# Side-chain replacements in an antibody Fv against holo-[acyl-carrier-protein] synthase

Target sequence: MRCGIDIVQISRIEDMSMNHEKSLSRFFTEREIMYCRQRVRGQYASLAGIFAAKEAFFKALGTGFRKGKWTEVEIDHTDMGAPFFVFYGYYNQTAMALSGYMPALSISHDGDYAVAQVVWEIS

Starting Fv: VH: QITLKESGPTLVKPTQTLTLTCTFSGFSLSTYGVRVSWIRQPPGKALEWLASIFSDDDKYNNPSLKSRLTVTKDTSKNQVVLTMTNMDPVDTATYYCARGEDREFYEGAFDVWGQGTLVTVSS VL: DIQMTQSPSSLSTSVGDRVTITCRASQGEYYDIAWYQQKPGKAPKLLIYAVFWLFSGVASRFSGSGSGTDFTFTISSLQPEDVATYFCQQPDPDGSTFGQGTKLEIK

Predicted complex (target, then binder):
Amino acid sequence: MRCGIDIVQISRIEDMSMNHEKSLSRFFTEREIMYCRQRVRGQYASLAGIFAAKEAFFKALGTGFRKGKWTEVEIDHTDMGAPFFVFYGYYNQTAMALSGYMPALSISHDGDYAVAQVVWEIS
Amino acid sequence: QITLKESGPTLVKPTQTLTLTCTFSGFSLSTYGVRVSWIRQPPGKALEWLASIFSDDDKYNNPSLKSRLTVTKDTSKNQVVLTMTNMDPVDTATYYCARGEDREFYEGAFDVWGQGTLVTVSS
Amino acid sequence: DIQMTQSPSSLSTSVGDRVTITCRASQGEYYDIAWYQQKPGKAPKLLIYAVFWLFSGVASRFSGSGSGTDFTFTISSLQPEDVATYFCQQPDPDGSTFGQGTKLEIK
């Protein structure tokens, strides 16, 4: 059993989105950006939550980000709004090599902070 | 406060093996995402990365020098050791150890450096 | 293997002037960059990480920008204490490459 937790300051993500817009595509997929922008009032909290989820995943993985791209770790949502991971490329191979189970993910935010927790059964 | 300090011989003869020790305090190399790296700088010239060792014991050597370099750690002593074989006068440089951290957006930038030690390779 | 090319190699300008240093990576997509200041006889100090964020305690006159393979470091108004050599770094987790440096002087 592995876990990871990360907390992200929402205002830092807002600064990136507003003042360094080109950097968003380094960290977020187009789908993630579209999802967050549709949430008008909560868009930066949602982006921060997604970033925290990726960091929490890298913590649960144990190595951190090494190679591949940040966009190979994508957060999608069920119809009920529950977040889950979709992996591509290097991180799909890495995750599958470590476990036959998908990591579980929960995201929350309050004030200027977003938090994500990953719990991952290792098979 | 976080500190690193390089120690070892300051004069080495051609063909000898150099062994340098980096002793650090204020952090542990058992902490997630932390690495300690060796970087050298010939007098008046550019910085050259030599080797890194991560908290998960992953090691990477500069490909141009990799057969000459060995990096090891002793987490209980807060030490990292660089061994470099077959020294030559062109290897005369200031040798630094530095801390890198995979946290948020640091992604391997070196936030704390030792003061450096000049190693002269001469007959 | 990635090579980092800085320009100019040296620069002499006046206090209060805007300084611009560029760094080009030989290859890369989603490339990251850090910028360091090094004074004579001293170890480098981290100024900027993740292309554009200031490291803790770094003055706001320093900034970074860029994407792809082309990156820029700027001092908005040069101060006497900014005389140093500046280096860019590709901080790849499984390797690292530094630019050759830019020596900055006040004329």

The target is holo-[acyl-carrier-protein] synthase from Veillonellaceae, and the sequence shown may be one domain of it. The site combines helical residues, including Arg12, Met16, Arg26, Glu55 and Phe58, with a loop running from Gly62 to Lys69. It is rich in positive charge, with nonpolar side chains such as Phe27, Phe65 and Trp70 among the charged ones.

Antibody residues are marked HC for the heavy chain or LC for the light chain, and are numbered sequentially along each. Residues without a prefix belong to the target. Every variant is built on the best design so far, called the template, and compared with it. All structures and changes in binding are computed predictions, not measurements.

## HC Arg103→Gln + LC Phe52→Asn

Predicted binding is sharply reduced by this pair. In the template, HC Arg103 in CDR-H3 only grazes Glu55, while LC Phe52 in CDR-L2 rests against Met16, His20 and Ser23. The variant cannot be placed reliably on the target, so its contacts are unknown. Losing the aromatic ring is the likelier cause, although this variant cannot separate the two replacements.

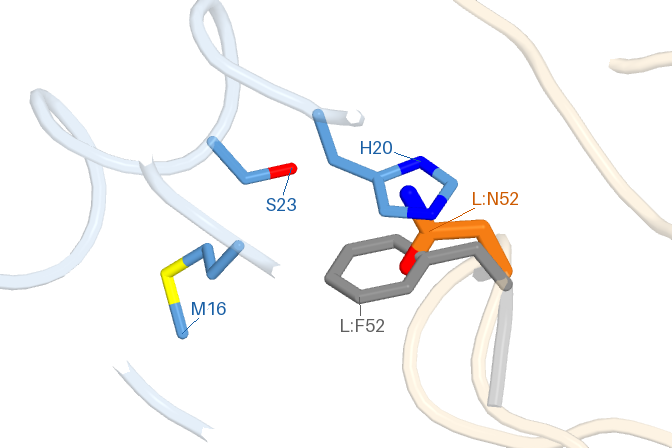
LC Phe52→Asn laid onto the template's pose, with the old side chain in gray, the new one in orange, and target Met16, His20 and Ser23 in blue. In every panel, a dashed line is a polar contact in that particular model; the text goes by what most predictions agree on, which may be fewer bonds.

## HC Arg103→Lys + LC Tyr30→Asp

The predicted effect is positive, and both replacements enter the template. HC Lys103 keeps the arginine's charge and its marginal contact with Glu55. In CDR-L1, LC Tyr30 lies against Arg26 and Lys69, whereas the shorter aspartate only brushes Ser25 and Arg26. Elsewhere, HC Asp102 loses a hydrogen bond to the Phe65 backbone.

These contacts do not explain the gain. An added negative charge may suit this basic patch, but neither replacement can be credited alone.

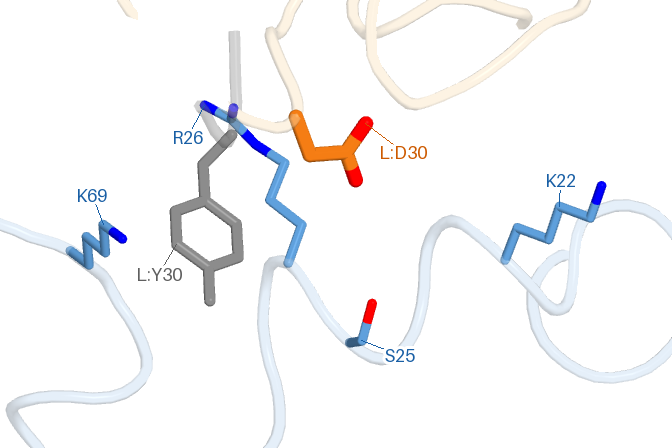
LC Tyr30→Asp beside target Lys22, Ser25, Arg26 and Lys69.

## LC Phe52→Thr

This replacement greatly reduces predicted binding and is set aside. The phenylalanine covers Met16, His20 and Ser23, and with threonine there is no dependable model of the complex. A small, branched, polar side chain probably cannot replace the broad face that a ring offers to methionine and histidine. This time the loss traces to a single position.

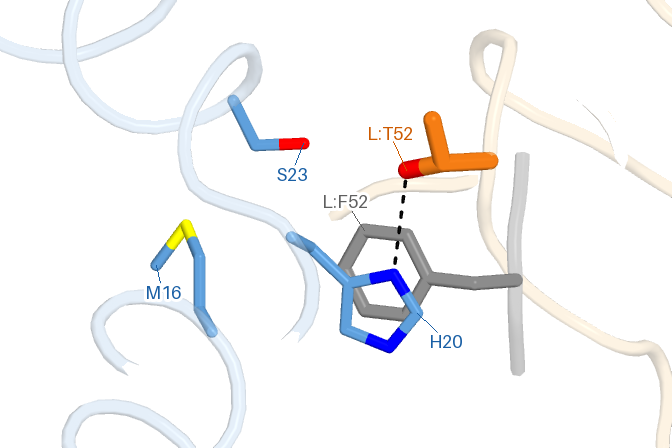
LC Phe52→Thr with target Met16, His20 and Ser23.

## HC Glu107→Trp

Predicted binding is essentially unchanged, so the template keeps its glutamate. HC Glu107, in CDR-H3, forms a salt bridge with Arg26 and both touches and hydrogen-bonds to Trp70. Tryptophan gives up those polar interactions to sit among Phe27, Phe65 and Trp70, while LC Pro93 loses contact with Phe65. The new aromatic packing seems to repay roughly what is lost.

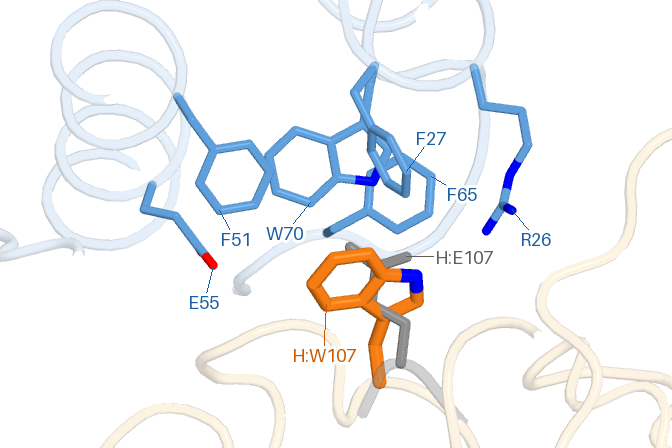
HC Glu107→Trp among target Arg26, Phe27, Phe65 and Trp70.

## LC Asp92→Arg

Reversing this CDR-L3 charge improves predicted binding, and the arginine is carried forward. The aspartate scarcely reaches Arg66, and the arginine makes only glancing contact with Arg66, Lys67 and Gly68. In the heavy chain, HC Glu104 now touches Val8, and HC Asp102 regains its hydrogen bond to the Phe65 backbone while coming close to the similarly charged Glu55.

Charge matching would argue against arginine beside a basic loop. The benefit may come from a small adjustment across the interface, since the local contacts offer little explanation.

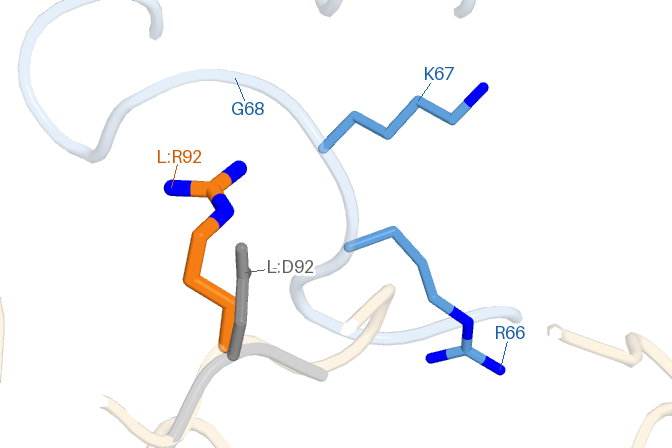
LC Asp92→Arg next to target Arg66, Lys67 and Gly68.

## LC Phe52→Asn

On its own, this replacement has a strongly negative predicted effect, and the template stands. With the ring that meets Met16, His20 and Ser23 removed, the Fv again has no trustworthy placement. Asparagine is thus enough to cause a large loss without any change at HC position 103. Like threonine, it is probably too small and polar for this patch.

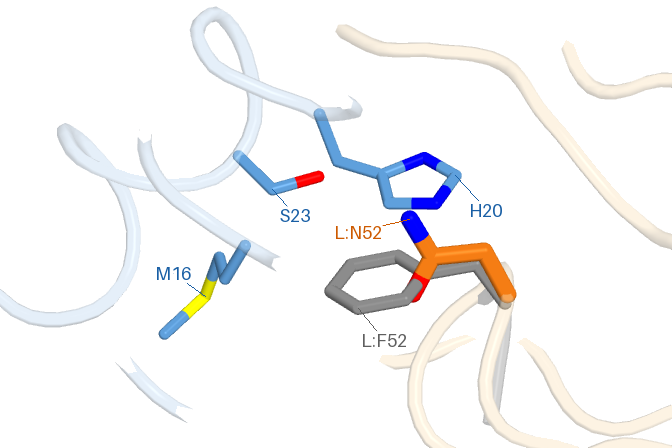
LC Phe52→Asn laid onto the template's pose, near target Met16, His20 and Ser23.

## LC Tyr49→Gln

Predicted binding is greatly reduced, so the tyrosine stays. Although it is a framework residue, LC Tyr49 hydrogen-bonds to Arg12, whereas glutamine makes no lasting contact with the target. HC Glu104 also loses its packing against Val8 and Phe51, while LC Asp30 gains contact with Arg26.

Glutamine can form hydrogen bonds too, but it likely lacks the reach and rigidity with which tyrosine presents its hydroxyl.

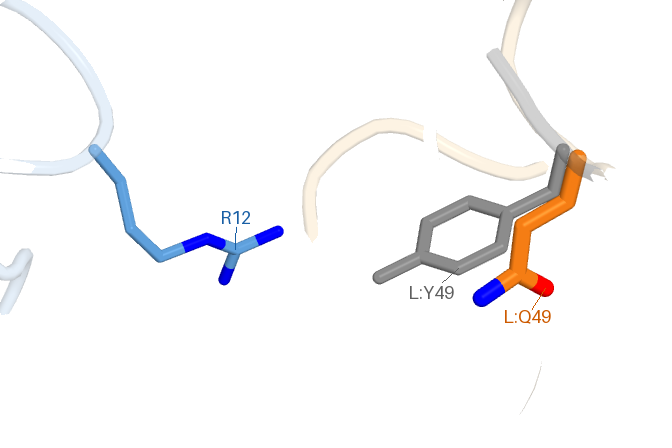
LC Tyr49→Gln and target Arg12.

## LC Trp53→Tyr

Here predicted binding is improved, and the variant becomes the template. LC Trp53 in CDR-L2 lies across Arg12, Asp15 and Met16. Tyrosine keeps the contacts with Arg12 and Met16 and adds a hydrogen bond to the Arg12 backbone. Farther away, LC Arg92 gains a hydrogen bond to the Arg66 backbone, and HC Glu104 is no longer close to the negative Asp6.

A smaller ring with a well-placed hydroxyl appears to fit better, even though HC Glu104 loses contact with Phe51 and LC Phe52 with Ser23.

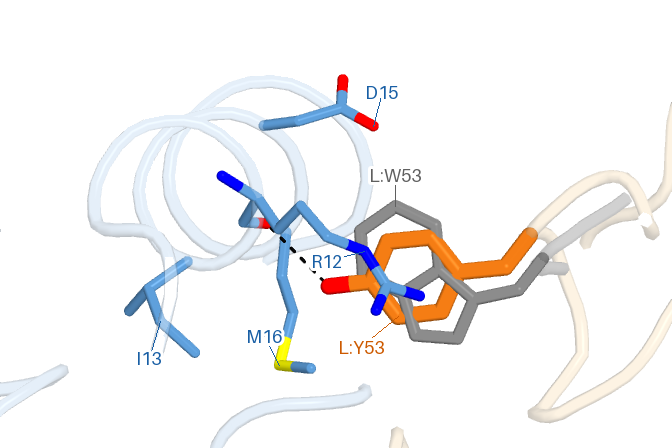
LC Trp53→Tyr alongside target Arg12, Ile13, Asp15 and Met16.

## HC Asp102→Trp

The predicted effect is strongly negative, and the replacement is dropped. HC Asp102 in CDR-H3 hydrogen-bonds to the Phe65 backbone, at the price of sitting near Glu55. Tryptophan instead hydrogen-bonds to Glu55 and spreads over it, Phe58, Gly64, Phe65 and Trp70.

Other contacts suffer, however. HC Tyr32 loses its packing with Phe58 and its hydrogen bond to the Lys59 backbone, and LC Tyr53 parts from Met16. The bulky ring seems to make room for itself at their expense.

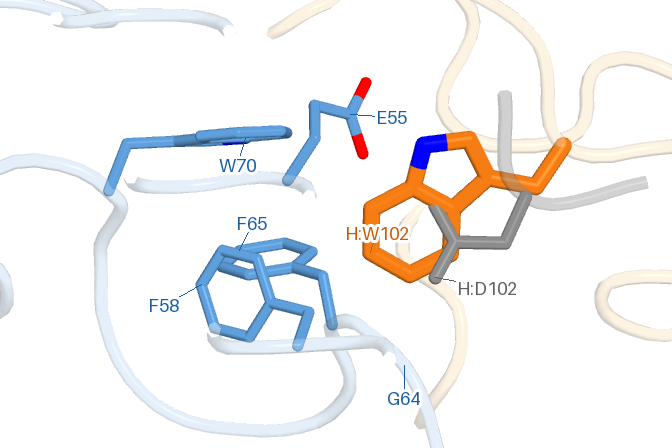
HC Asp102→Trp with target Glu55, Phe58, Gly64, Phe65 and Trp70.

## HC Glu107→Asp

Shortening this side chain reduces predicted binding, so glutamate remains. Both acids form a salt bridge with Arg26, but only glutamate also leans against Phe65 and Trp70. Taken with the neutral result for tryptophan, this suggests that reaching the aromatic residues matters and that charge alone is not enough.

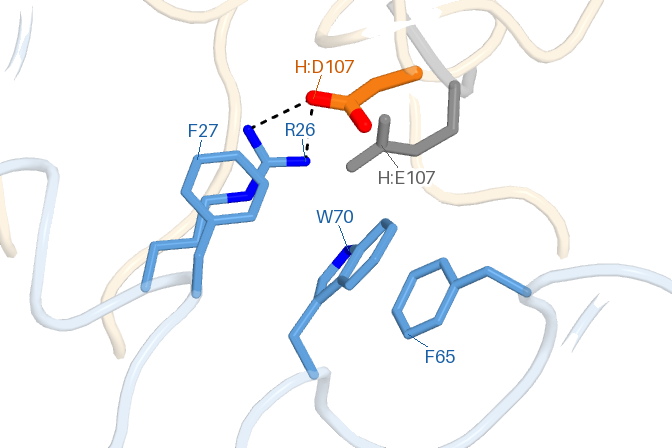
HC Glu107→Asp near target Arg26, Phe27, Phe65 and Trp70.

## LC Pro91→Ala

This CDR-L3 replacement has a positive predicted effect and joins the template. Neither proline nor alanine is in consistent contact with the target. Elsewhere, the backbone of LC Ala50 gains a hydrogen bond to Arg26, while HC Glu104 returns to the vicinity of Asp6. The benefit is presumably indirect: removing proline's backbone constraint may let the surrounding loops settle differently.

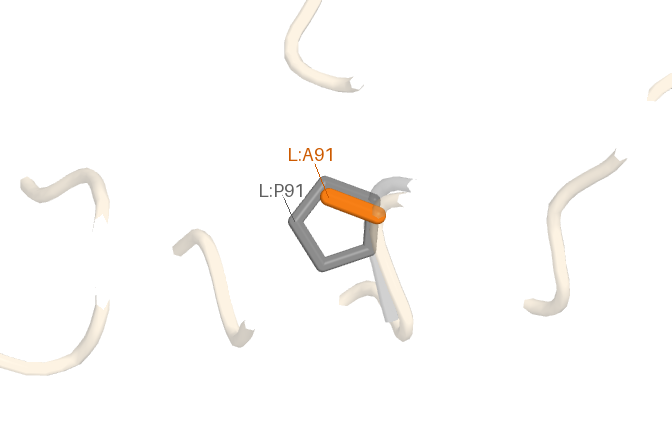
LC Pro91→Ala, with no target residue near enough to draw.

## HC Asp102→Trp with LC Ala91 in place

On the updated template, predicted binding is reduced, though less severely than before, and aspartate is retained. Tryptophan trades the hydrogen bond to the Phe65 backbone for packing against Glu55, Phe58, Lys59, Gly64 and Phe65. HC Glu107 gains polar contacts with Arg26 and Trp70, but LC Ala50 loses its bond to Arg26 and HC Tyr32 again separates from Phe58. That repeated loss supports the idea of crowding.

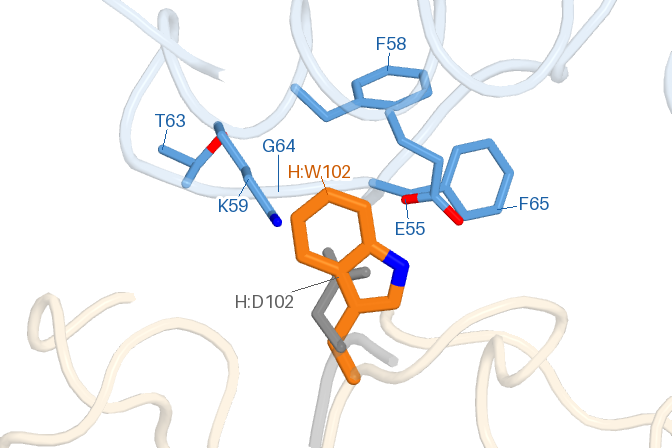
HC Asp102→Trp beside target Glu55, Phe58, Lys59, Thr63, Gly64 and Phe65.

## LC Pro93→Ile

The predicted effect is negative, and proline keeps its place in CDR-L3. Both side chains rest against Phe65 and Arg66, so their direct contacts do not distinguish them. However, the hydrogen bonds from LC Arg92 to the Arg66 backbone and from LC Ala50 to Arg26 disappear, while HC Glu107 gains one to Trp70. This proline may hold the loop in a shape that serves its neighbor.

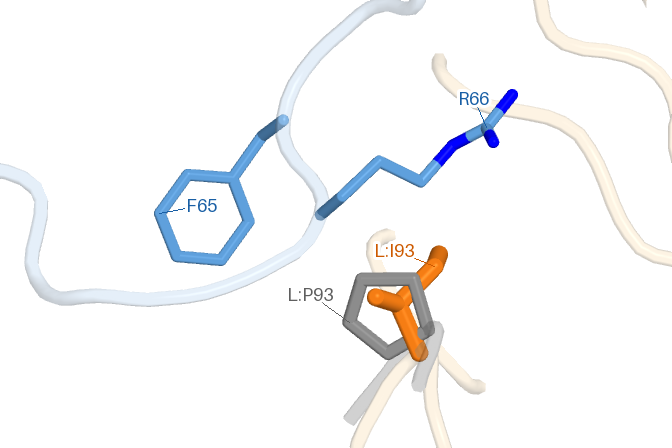
LC Pro93→Ile with target Phe65 and Arg66.

## HC Phe54→Trp + LC Phe52→Tyr

Together these replacements sharply reduce predicted binding, and neither is kept. In CDR-H2, HC Trp54 lies against Arg66 just as phenylalanine does. LC Tyr52 still meets His20 and Ser23 but loses Met16. Among other shifts, HC Tyr32 loses Gly62, while HC Asp56 gains Thr63 and HC Glu107 gains polar contacts with Arg26 and Trp70.

The added hydroxyl may draw the light-chain ring off Met16, or the larger heavy-chain ring may disturb the fit against the target loop. The pair leaves open which replacement is responsible.

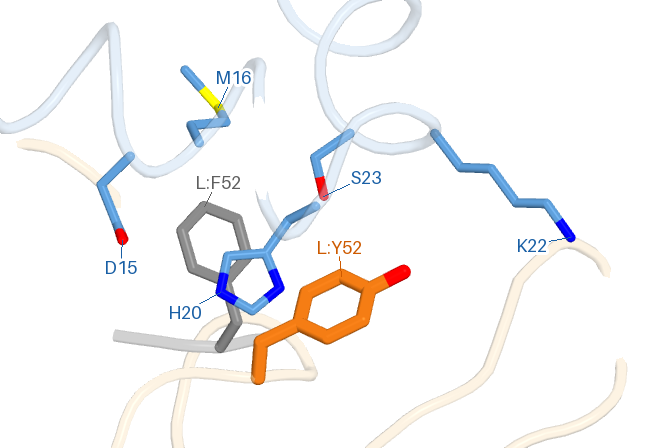
LC Phe52→Tyr among target Asp15, Met16, His20, Lys22 and Ser23.

## The resulting design

The best design in the series carries HC Arg103→Lys + LC Tyr30→Asp + LC Trp53→Tyr + LC Pro91→Ala + LC Asp92→Arg. Its predicted binding is greatly improved over the starting Fv, and its interface is modelled with confidence.

Final Fv: VH: QITLKESGPTLVKPTQTLTLTCTFSGFSLSTYGVRVSWIRQPPGKALEWLASIFSDDDKYNNPSLKSRLTVTKDTSKNQVVLTMTNMDPVDTATYYCARGEDKEFYEGAFDVWGQGTLVTVSS VL: DIQMTQSPSSLSTSVGDRVTITCRASQGEDYDIAWYQQKPGKAPKLLIYAVFYLFSGVASRFSGSGSGTDFTFTISSLQPEDVATYFCQQARPDGSTFGQGTKLEIK

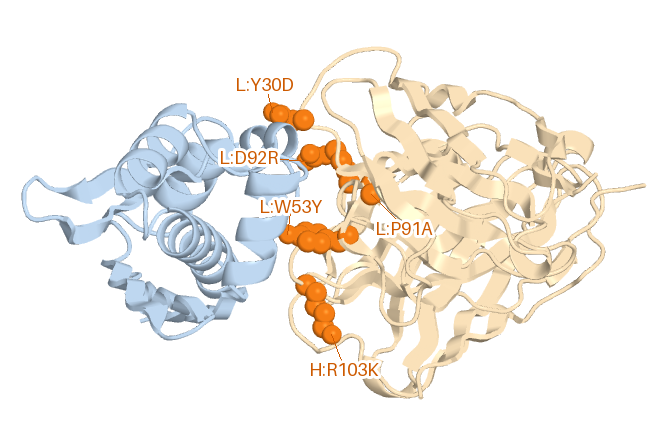
The whole final complex, with the target in pale blue, the Fv in pale orange, and side chains that differ from the start as orange spheres.

## What this target wants from a binder

Around Arg12 and Met16, the predictions favor aromatic side chains: phenylalanine at LC 52 to cover Met16 and His20, and tyrosines at LC 49 and LC 53 to hydrogen-bond with Arg12. HC Phe105 adds nonpolar packing and HC Glu104 a salt bridge to Arg12, though neither is varied here.

Several other basic residues pair with acids in the model. LC Asp32 meets Arg26, LC Asp30 meets Lys69, and HC Asp56 and HC Asp58 meet Arg66. Charge is not the whole story, since arginine is preferred to aspartate at LC 92, where it ends up bonding to the backbone of Arg66 and Gly68.

Near Phe58 and Phe65, the predictions favor a compact aspartate at HC 102 that leaves HC Tyr32 in place, and a side chain at HC 107 long enough to reach Phe65 and Trp70. In CDR-L3, they prefer alanine at LC 91 and proline at LC 93.

They argue against small polar residues at LC 52, glutamine at LC 49, tryptophan at HC 102, aspartate at HC 107, isoleucine at LC 93, and HC Trp54 combined with LC Tyr52. A side chain that gains contacts of its own can still lower predicted binding, so check what the rest of the interface gives up.